# Sequence changes in a minibinder against (S)-2-hydroxypropylphosphonic acid epoxidase

The target was (S)-2-hydroxypropylphosphonic acid epoxidase.

Target sequence: MSESNQIGNKIKILRESKKLTVEELADRTSVNSQLIENIENGDVFPSLSPLMKISNVLGVRLGTFLDDNLSTKPILIKKGKSNKVMYFSGDEKNNNGSALDFYSLGAGKNDRHMEPFIIDVHTEDADFDLSSHEGEEFIYVLEGAVEIKYGKDTYIVNAEDSIYYDSIVPHHLHSFNNEKSKILAVIYSPFD

Starting binder: RRELIRRIAEDAVRHGYGPLTLPEFARLVALEYGFRSAQELKDFLRENADDYAQALREALRALI

Computed backbone of the complex, before any changes:
């Protein structure tokens, strides 16, 4: 069976579990109902845009349609066994120039709402742009310290301390005193 | 070219799919940006690996 058949089956199952007709899903997503039918039947491989709209209405992550792993078991990651967030085709070298190295602790969990990371925080230049996005971020400092710009305020968070904030407020986390640090970050991003 | 690579990296990070090595995600991205196949997309990103790695770092950086 084709990859489009696998995605279409997952969409159909989720739509029916929410007791929505194809027409009702089409109305809520603004995606043509014939296109939804064709996707569900495996006749058309969906492009990213309509798939994003469908995932948002169905209340699941886009990855839910793409992951074949249906395990409901907990994800256990041993010390030192977390996977660095992979750079496509280049996992062997990119060890320089990055201020942050992200290690996912949630990869493999279906339907996850939290993105837990271990992050190695390296030094970087002081000229940075603030970020803003929907959601929440919880930061616990494992080693060293970080400085966080949050709106117009600045916070220093030391090892064994934590900070929790709305990520829509412009923010930027970076090293403090040109020292490397390590943090646990849990990022919640609501569905787009 | 760099704009395309940046958009691909942002899609990978924003939607929480991990790397573009997942077959279905690679196919969706290839379709969205006019590649003929997931393999053509992978070859393109491999040929532009430094730019793609940088774009991924920038997209991840923007999370925090």
């Amino acid at each position: 069976m084709s990859e489009s058949n696998q995605i279409g089956n997952k969409i159909k199952i989720l739509r029916e579990s929410k007791k929505l007709t194809v027409e009702e899903l089409a109305d809520r997503t603004s995606v043509n109902s014939q296109l939804i039918e064709n996707i569900e039947n495996g006749d058309v491989f969906p492009s990213l845009s309509p798939l994003m709209k469908i995932s948002n209405v169905l209340g699941v992550r886009l990855g839910t349609f793409l992951d074949d792993n249906l395990s409901t078991k907990p994800i256990l990651i041993k010390k030192g066994k977390s996977n660095k967030v992979m750079y496509f085709s280049g996992d062997e070298k990119n060890n320089n120039g990055s201020a942050l190295d992200f290690y996912s602790l949630g990869a493999g969990k279906n339907d996850r709402h939290m993105e837990p990371f271990i992050i190695d925080v390296h030094t970087e230049d002081a000229d940075f742009d603030l970020s803003s996005h929907e959601g929440e971020e919880f930061i616990y400092v494992l080693e060293g310290a970080v400085e966080i710009k949050y709106g117009k305020d600045t916070y220093i968070v030391n090892a064994e301390d934590s900070i929790y904030y709305d990520s829509i407020v412009p923010h930027h986390l970076h090293s403090f005193n040109n020292e490397k640090s390590k943090i646990l970050a849990v990022i919640y991003s609501p569905f787009d | 070219r760099r704009e395309l690579i940046r958009r691909i990296a942002e899609d990978a990070v924003r939607h929480g799919y991990g790397p573009l090595t997942l077959p279905e995600f690679a196919r969706l991205v290839a379709l969205e940006y006019g590649f003929r196949s997931a393999q053509e997309l992978k070859d393109f990103l491999r040929e532009n690996a430094d730019d793609y790695a940088q774009a991924l770092r920038e997209a991840l950086r923007a999370l925090i």

All structures and outcomes were computed predictions, and none was measured experimentally.

## Trial 1: Thr21Leu + Arg57Glu + Leu63Asp

In the starting design, the first reference, Thr21 had no stable contact, Arg57 touched target Ser98, and Leu63 met target Ile187 and His133. The variant scored far below the reference and could not be placed reliably. A carboxylate beside hydrophobic Ile187 may have contributed.

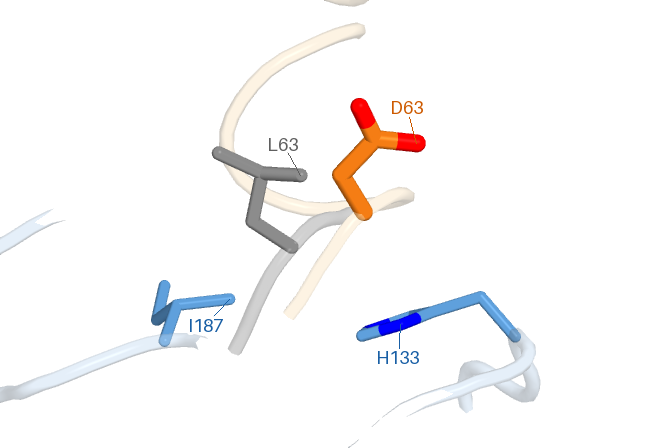
Leu63Asp overlaid on the earlier pose near target His133 and Ile187, with the old side chain gray, the new orange and target residues blue. The close-ups each come from a single predicted structure, whose polar contacts are dashed; the text counts only contacts that most of the models share.

## Trial 2: Glu24Leu + Leu28Gln

In binder helix 2, Glu24 lay near the like-charged target Asp68, while Leu28 covered a patch including target Phe45, Leu51 and Leu66. The modelled interaction got weaker. No dependable pose emerged, perhaps because polar glutamine suited that nonpolar patch poorly.

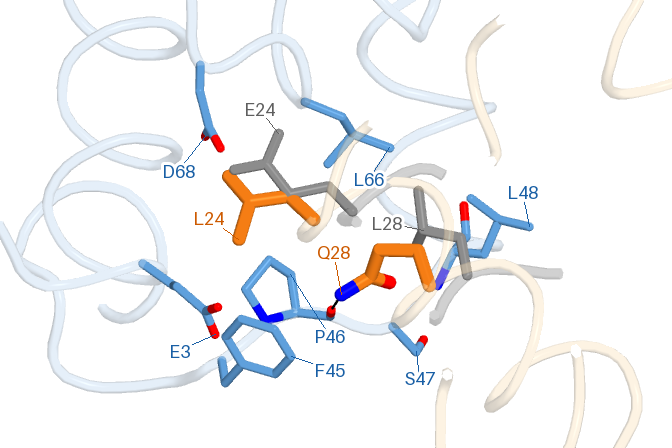
Glu24Leu + Leu28Gln with target Phe45, Leu66 and Asp68.

## Trial 3: Leu28Asn + Lys42Phe

Binder Leu28 was replaced again, alongside Lys42 in helix 3, which grazed target Phe88. The variant was predicted to bind more weakly, and its placement was uncertain. Suspicion again fell on an amide at position 28, although neither trial isolated it.

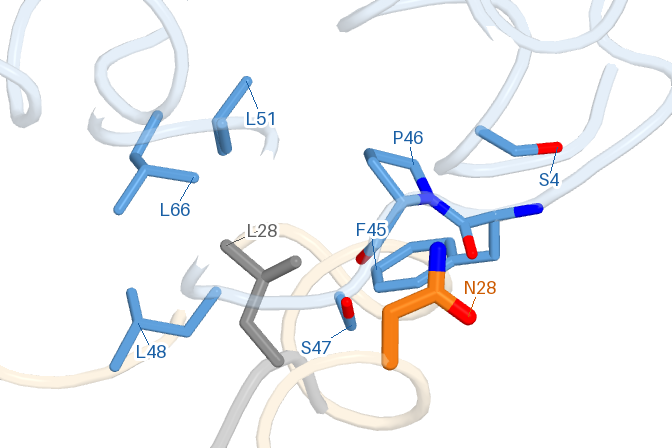
Leu28Asn overlaid on the earlier pose near target Phe45, Leu51 and Leu66.

## Trial 4: Asp11Ala + Gly18Asn

Asp11 in binder helix 1 rested against target Leu48, and loop residue Gly18 had no lasting partner. The pair scored above the reference and replaced it. Ala11 only brushed Leu48, Asn18 reached target Phe88, and binder Arg14 and His15 engaged target Asp192. Either the added contacts or the removal of charge beside a leucine could have helped.

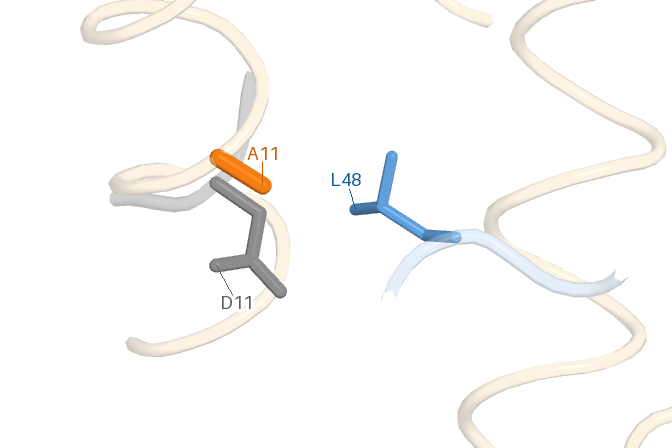
Asp11Ala beside target Leu48.

## Trial 5: Leu20Phe + Arg61Tyr

Binder loop residue Leu20 skimmed target Phe88. In helix 4, Arg61 formed a salt bridge with target Glu124 and hydrogen bonds to His172 and Leu173. Predicted binding was essentially unchanged, and the reference stayed. Phe20 met target Phe88 and Ser89, and Tyr61 met target Ala99 and Leu100, possibly offsetting the lost arginine bonds.

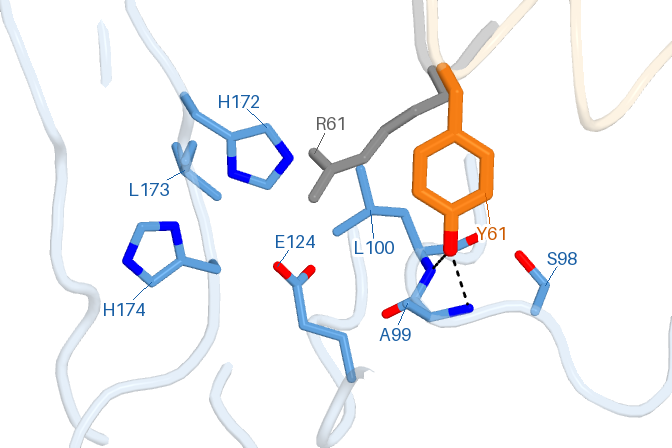
Arg61Tyr with target Ala99, Leu100, Glu124 and His172.

## Trial 6: Phe25Leu + Arg27Met

In binder helix 2, Phe25 lightly touched target Leu48, Leu62 and Leu66, while Arg27 lay against target Phe45. The variant was far inferior by the score. Without a reliable pose, contacts could not show whether the lost ring or the lost charge mattered.

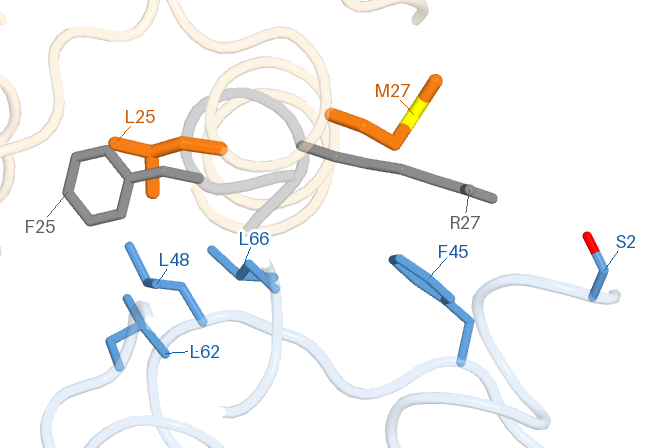
Phe25Leu + Arg27Met with target Phe45, Leu48, Leu62 and Leu66.

## Trial 7: Arg27Lys + Leu60Phe + Arg61Thr

Both binder arginines were changed together with Leu60 in helix 4, which contacted target Val85, Met86 and Phe102. The variant scored about level with the reference and was not adopted. Lys27 retained target Phe45, Phe60 traded Met86 for target Phe117, and Thr61 made little contact. The bonds of Arg61 appeared dispensable, unless gains elsewhere masked their loss.

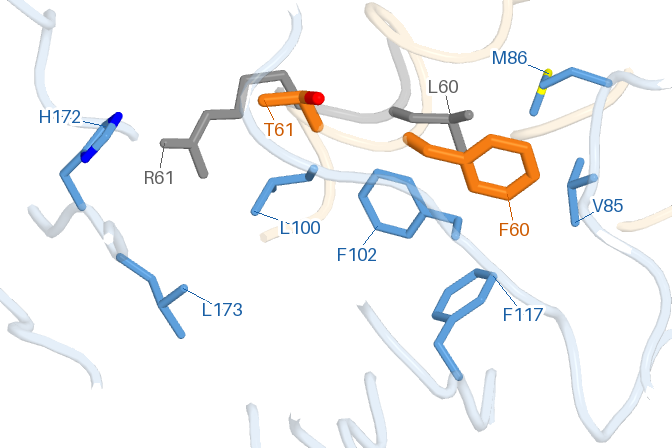
Leu60Phe + Arg61Thr with target Val85, Phe102, Phe117 and His172.

## Trial 8: His15Asn + Leu28Ala + Ala49Pro

His15 in binder helix 1 touched target Met52, Leu62 and Asp192, Leu28 occupied the target's Phe45 patch, and Ala49 in helix 4 lacked a steady partner. The variant was predicted to bind more tightly and became the reference.

Asn15 kept Leu62 and hydrogen-bonded through its backbone to target Arg61. Ala28 preserved a backbone bond with target Leu48, and Pro49 stayed unengaged. Binder Tyr17 and Glu24 gained packing, suggesting that smaller side chains let neighbouring residues settle closer.

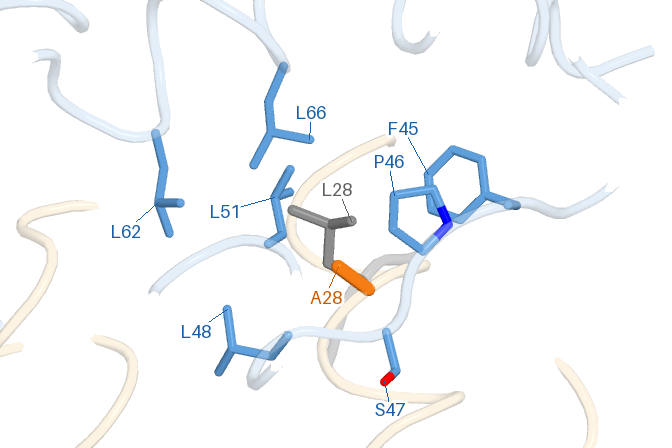
Leu28Ala with target Phe45, Leu48 and Leu51.

## Trial 9: Ala12Arg + Glu24Ile

Ala12 in binder helix 1 had no persistent contact, whereas Glu24 now lay against target Phe45 and Leu66. The modelled interaction got much weaker, and the binder could not be positioned with confidence. Arginine's bulk or the poorer helical fit of β-branched isoleucine might have been responsible.

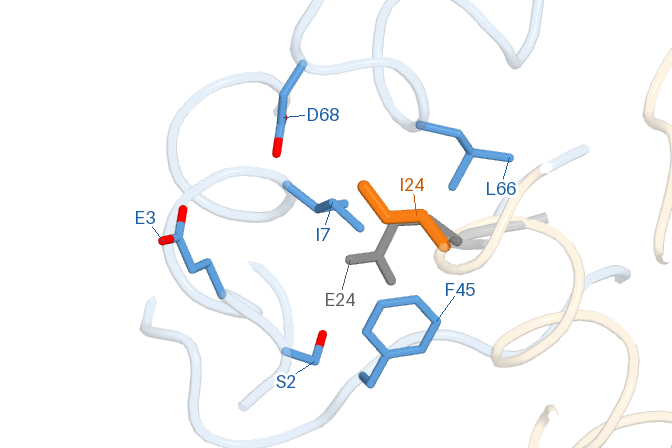
Glu24Ile overlaid on the earlier pose near target Phe45, Leu66 and Asp68.

## Trial 10: Asn15Gln + Ala28Leu

Binder Asn15 touched target Arg61 and Leu62, and Ala28 sat against target Leu48. Enlarging both gave a variant that scored below the reference. Gln15 added target Met52 and Leu28 spread across the hydrophobic patch, but binder Glu24 and Phe25 lost contacts. The extra bulk may have held these neighbours away.

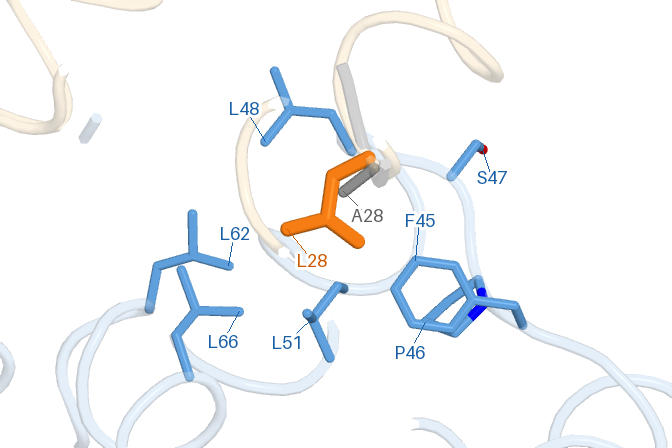
Ala28Leu with target Phe45, Leu48, Leu51 and Leu66.

## Trial 11: Arg14Val + Tyr17Glu

Arg14 in binder helix 1 grazed target Arg61, Phe191 and Asp192, while loop residue Tyr17 engaged target Leu62, Gly63 and Asn110. The variant was predicted to bind far more weakly. The pose shifted, Val14 made only glancing contacts, and Glu17 lay near target Asp67. Charge repulsion and lost packing were plausible causes.

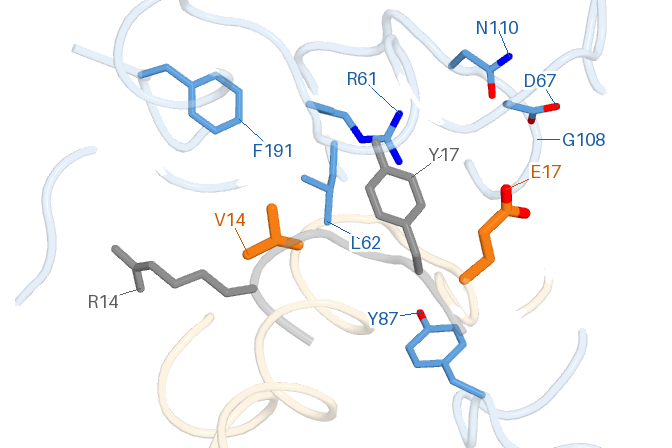
Arg14Val + Tyr17Glu with target Arg61, Leu62, Asp67 and Asn110.

## Trial 12: Tyr17Met + Glu24Leu

Binder Tyr17 hydrogen-bonded to the backbone of target Gly63 and Asn110, and Glu24 contacted target Phe45 and Leu66. The pair was superior by the score and was carried forward.

Met17 gave up those bonds but nestled against target Leu62, Gly63 and Leu66. Leu24 kept its predecessor's partners and added target Glu3 and Asp68. Nonpolar side chains probably suited the surface around Leu66. Glu24Leu had also appeared in trial 2, so that loss more likely reflected Leu28Gln or the earlier background.

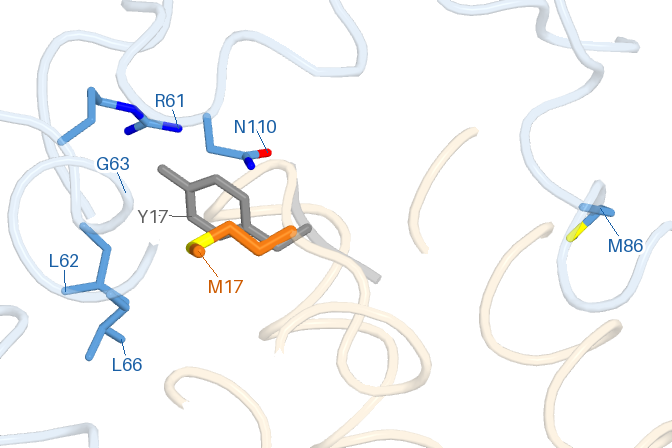
Tyr17Met with target Leu62, Gly63, Leu66 and Asn110.

## Trial 13: Asn15Phe + Arg27Lys + Leu63Asn

Binder Asn15 touched target Leu62, Arg27 paired with target Glu3, and Leu63 lay against target Phe117 and Ile187. The modelled interaction got weaker. Phe15 gained contacts and Lys27 kept the salt bridge, but Asn63 retained only a backbone bond to target His133. Lost hydrophobic packing offered one explanation, and bulk at position 15 another.

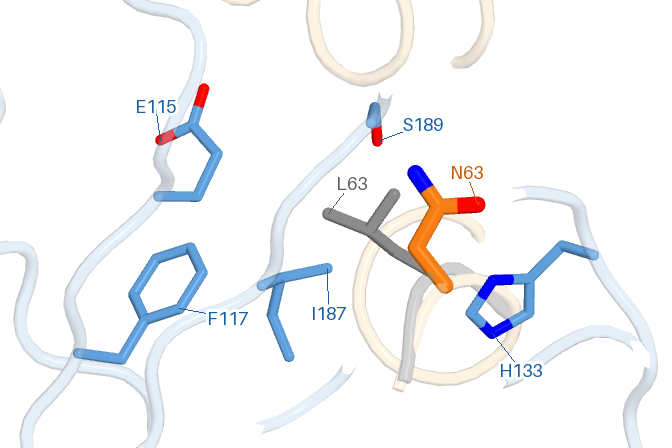
Leu63Asn with target Phe117, His133 and Ile187.

## Trial 14: Met17Phe + Leu24Glu + Ala26Arg

Binder Met17 and Leu24 both met target Leu66, while Ala26 in helix 2 had no regular contact. The variant scored far below the reference. Phe17 and Glu24 still reached Leu66, Arg26 found no partner, and binder Leu56 and Leu60 lost target Phe88 and Phe117, respectively. The contacts did not clearly explain so large a decline.

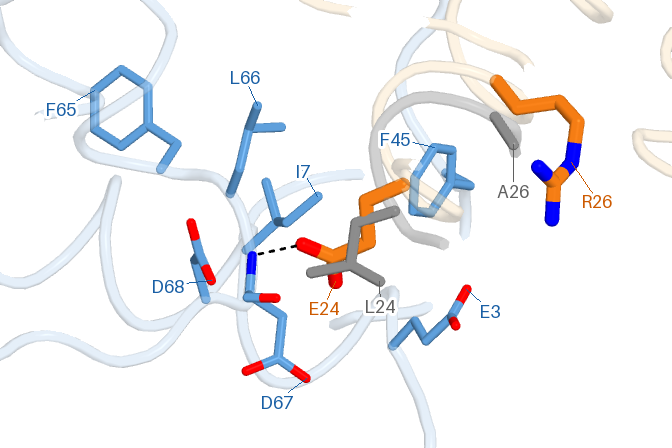
Leu24Glu + Ala26Arg with target Ile7, Phe45, Leu66 and Asp68.

## Trial 15: Leu22Arg + Arg57Glu

Binder loop residue Leu22 rested on target Asn110, and Arg57 in helix 4 brushed target Ser98. Predicted binding was much weaker. Yet Arg22 formed a salt bridge with target Asp67, and Glu57 hydrogen-bonded to Ser98. These bonds may not have repaid the cost of stripping water from charged groups.

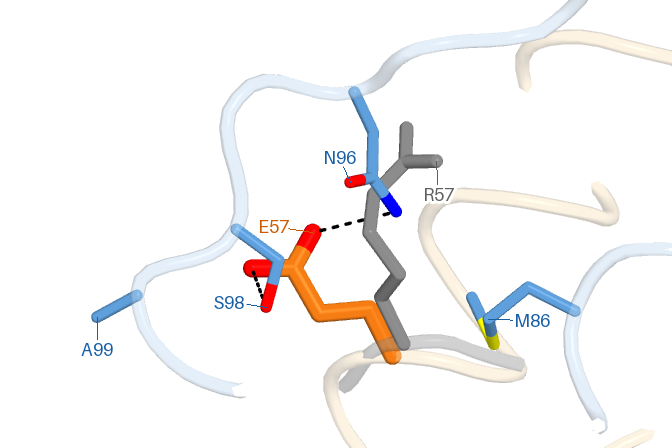
Arg57Glu with target Met86 and Ser98.

## The final design and the target's preferences

The best design came from trial 12 and scored far above the start, with a confidently predicted interface. It carried Asp11Ala + His15Asn + Tyr17Met + Gly18Asn + Glu24Leu + Leu28Ala + Ala49Pro.

Final binder: RRELIRRIAEAAVRNGMNPLTLPLFARAVALEYGFRSAQELKDFLRENPDDYAQALREALRALI

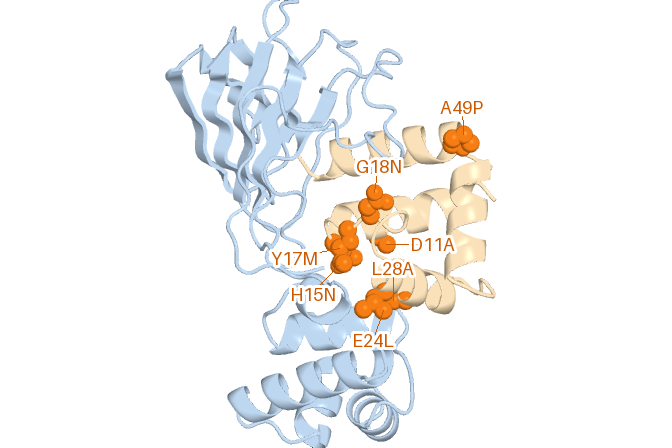
The final complex, with the target pale blue, the binder pale orange and side chains differing from the start as orange spheres.

Because changes always came in groups, preferences at single positions remained inferences. The predictions favored nonpolar binder residues, Met17, Leu24, Phe25 and Leu31, over the surface formed by target Phe45, Leu48, Leu62 and Leu66, with compact Ala11, Asn15 and Ala28 beside them. Binder Arg27 supplied a positive partner for target Glu3, and the untested Glu32 hydrogen-bonded to target Ser47 and Ser49. On helix 4, they favored hydrophobic residues at positions 60 and 63 against target Phe102, Phe117 and Ile187, while position 61 appeared tolerant.

The predictions disfavored combinations placing amides at binder position 28, larger residues at 15, polar residues at 63, glutamate at 17 or 57, or arginine at 12, 22 or 26. A close hydrophobic fit appeared to count for more than added bulk or additional salt bridges.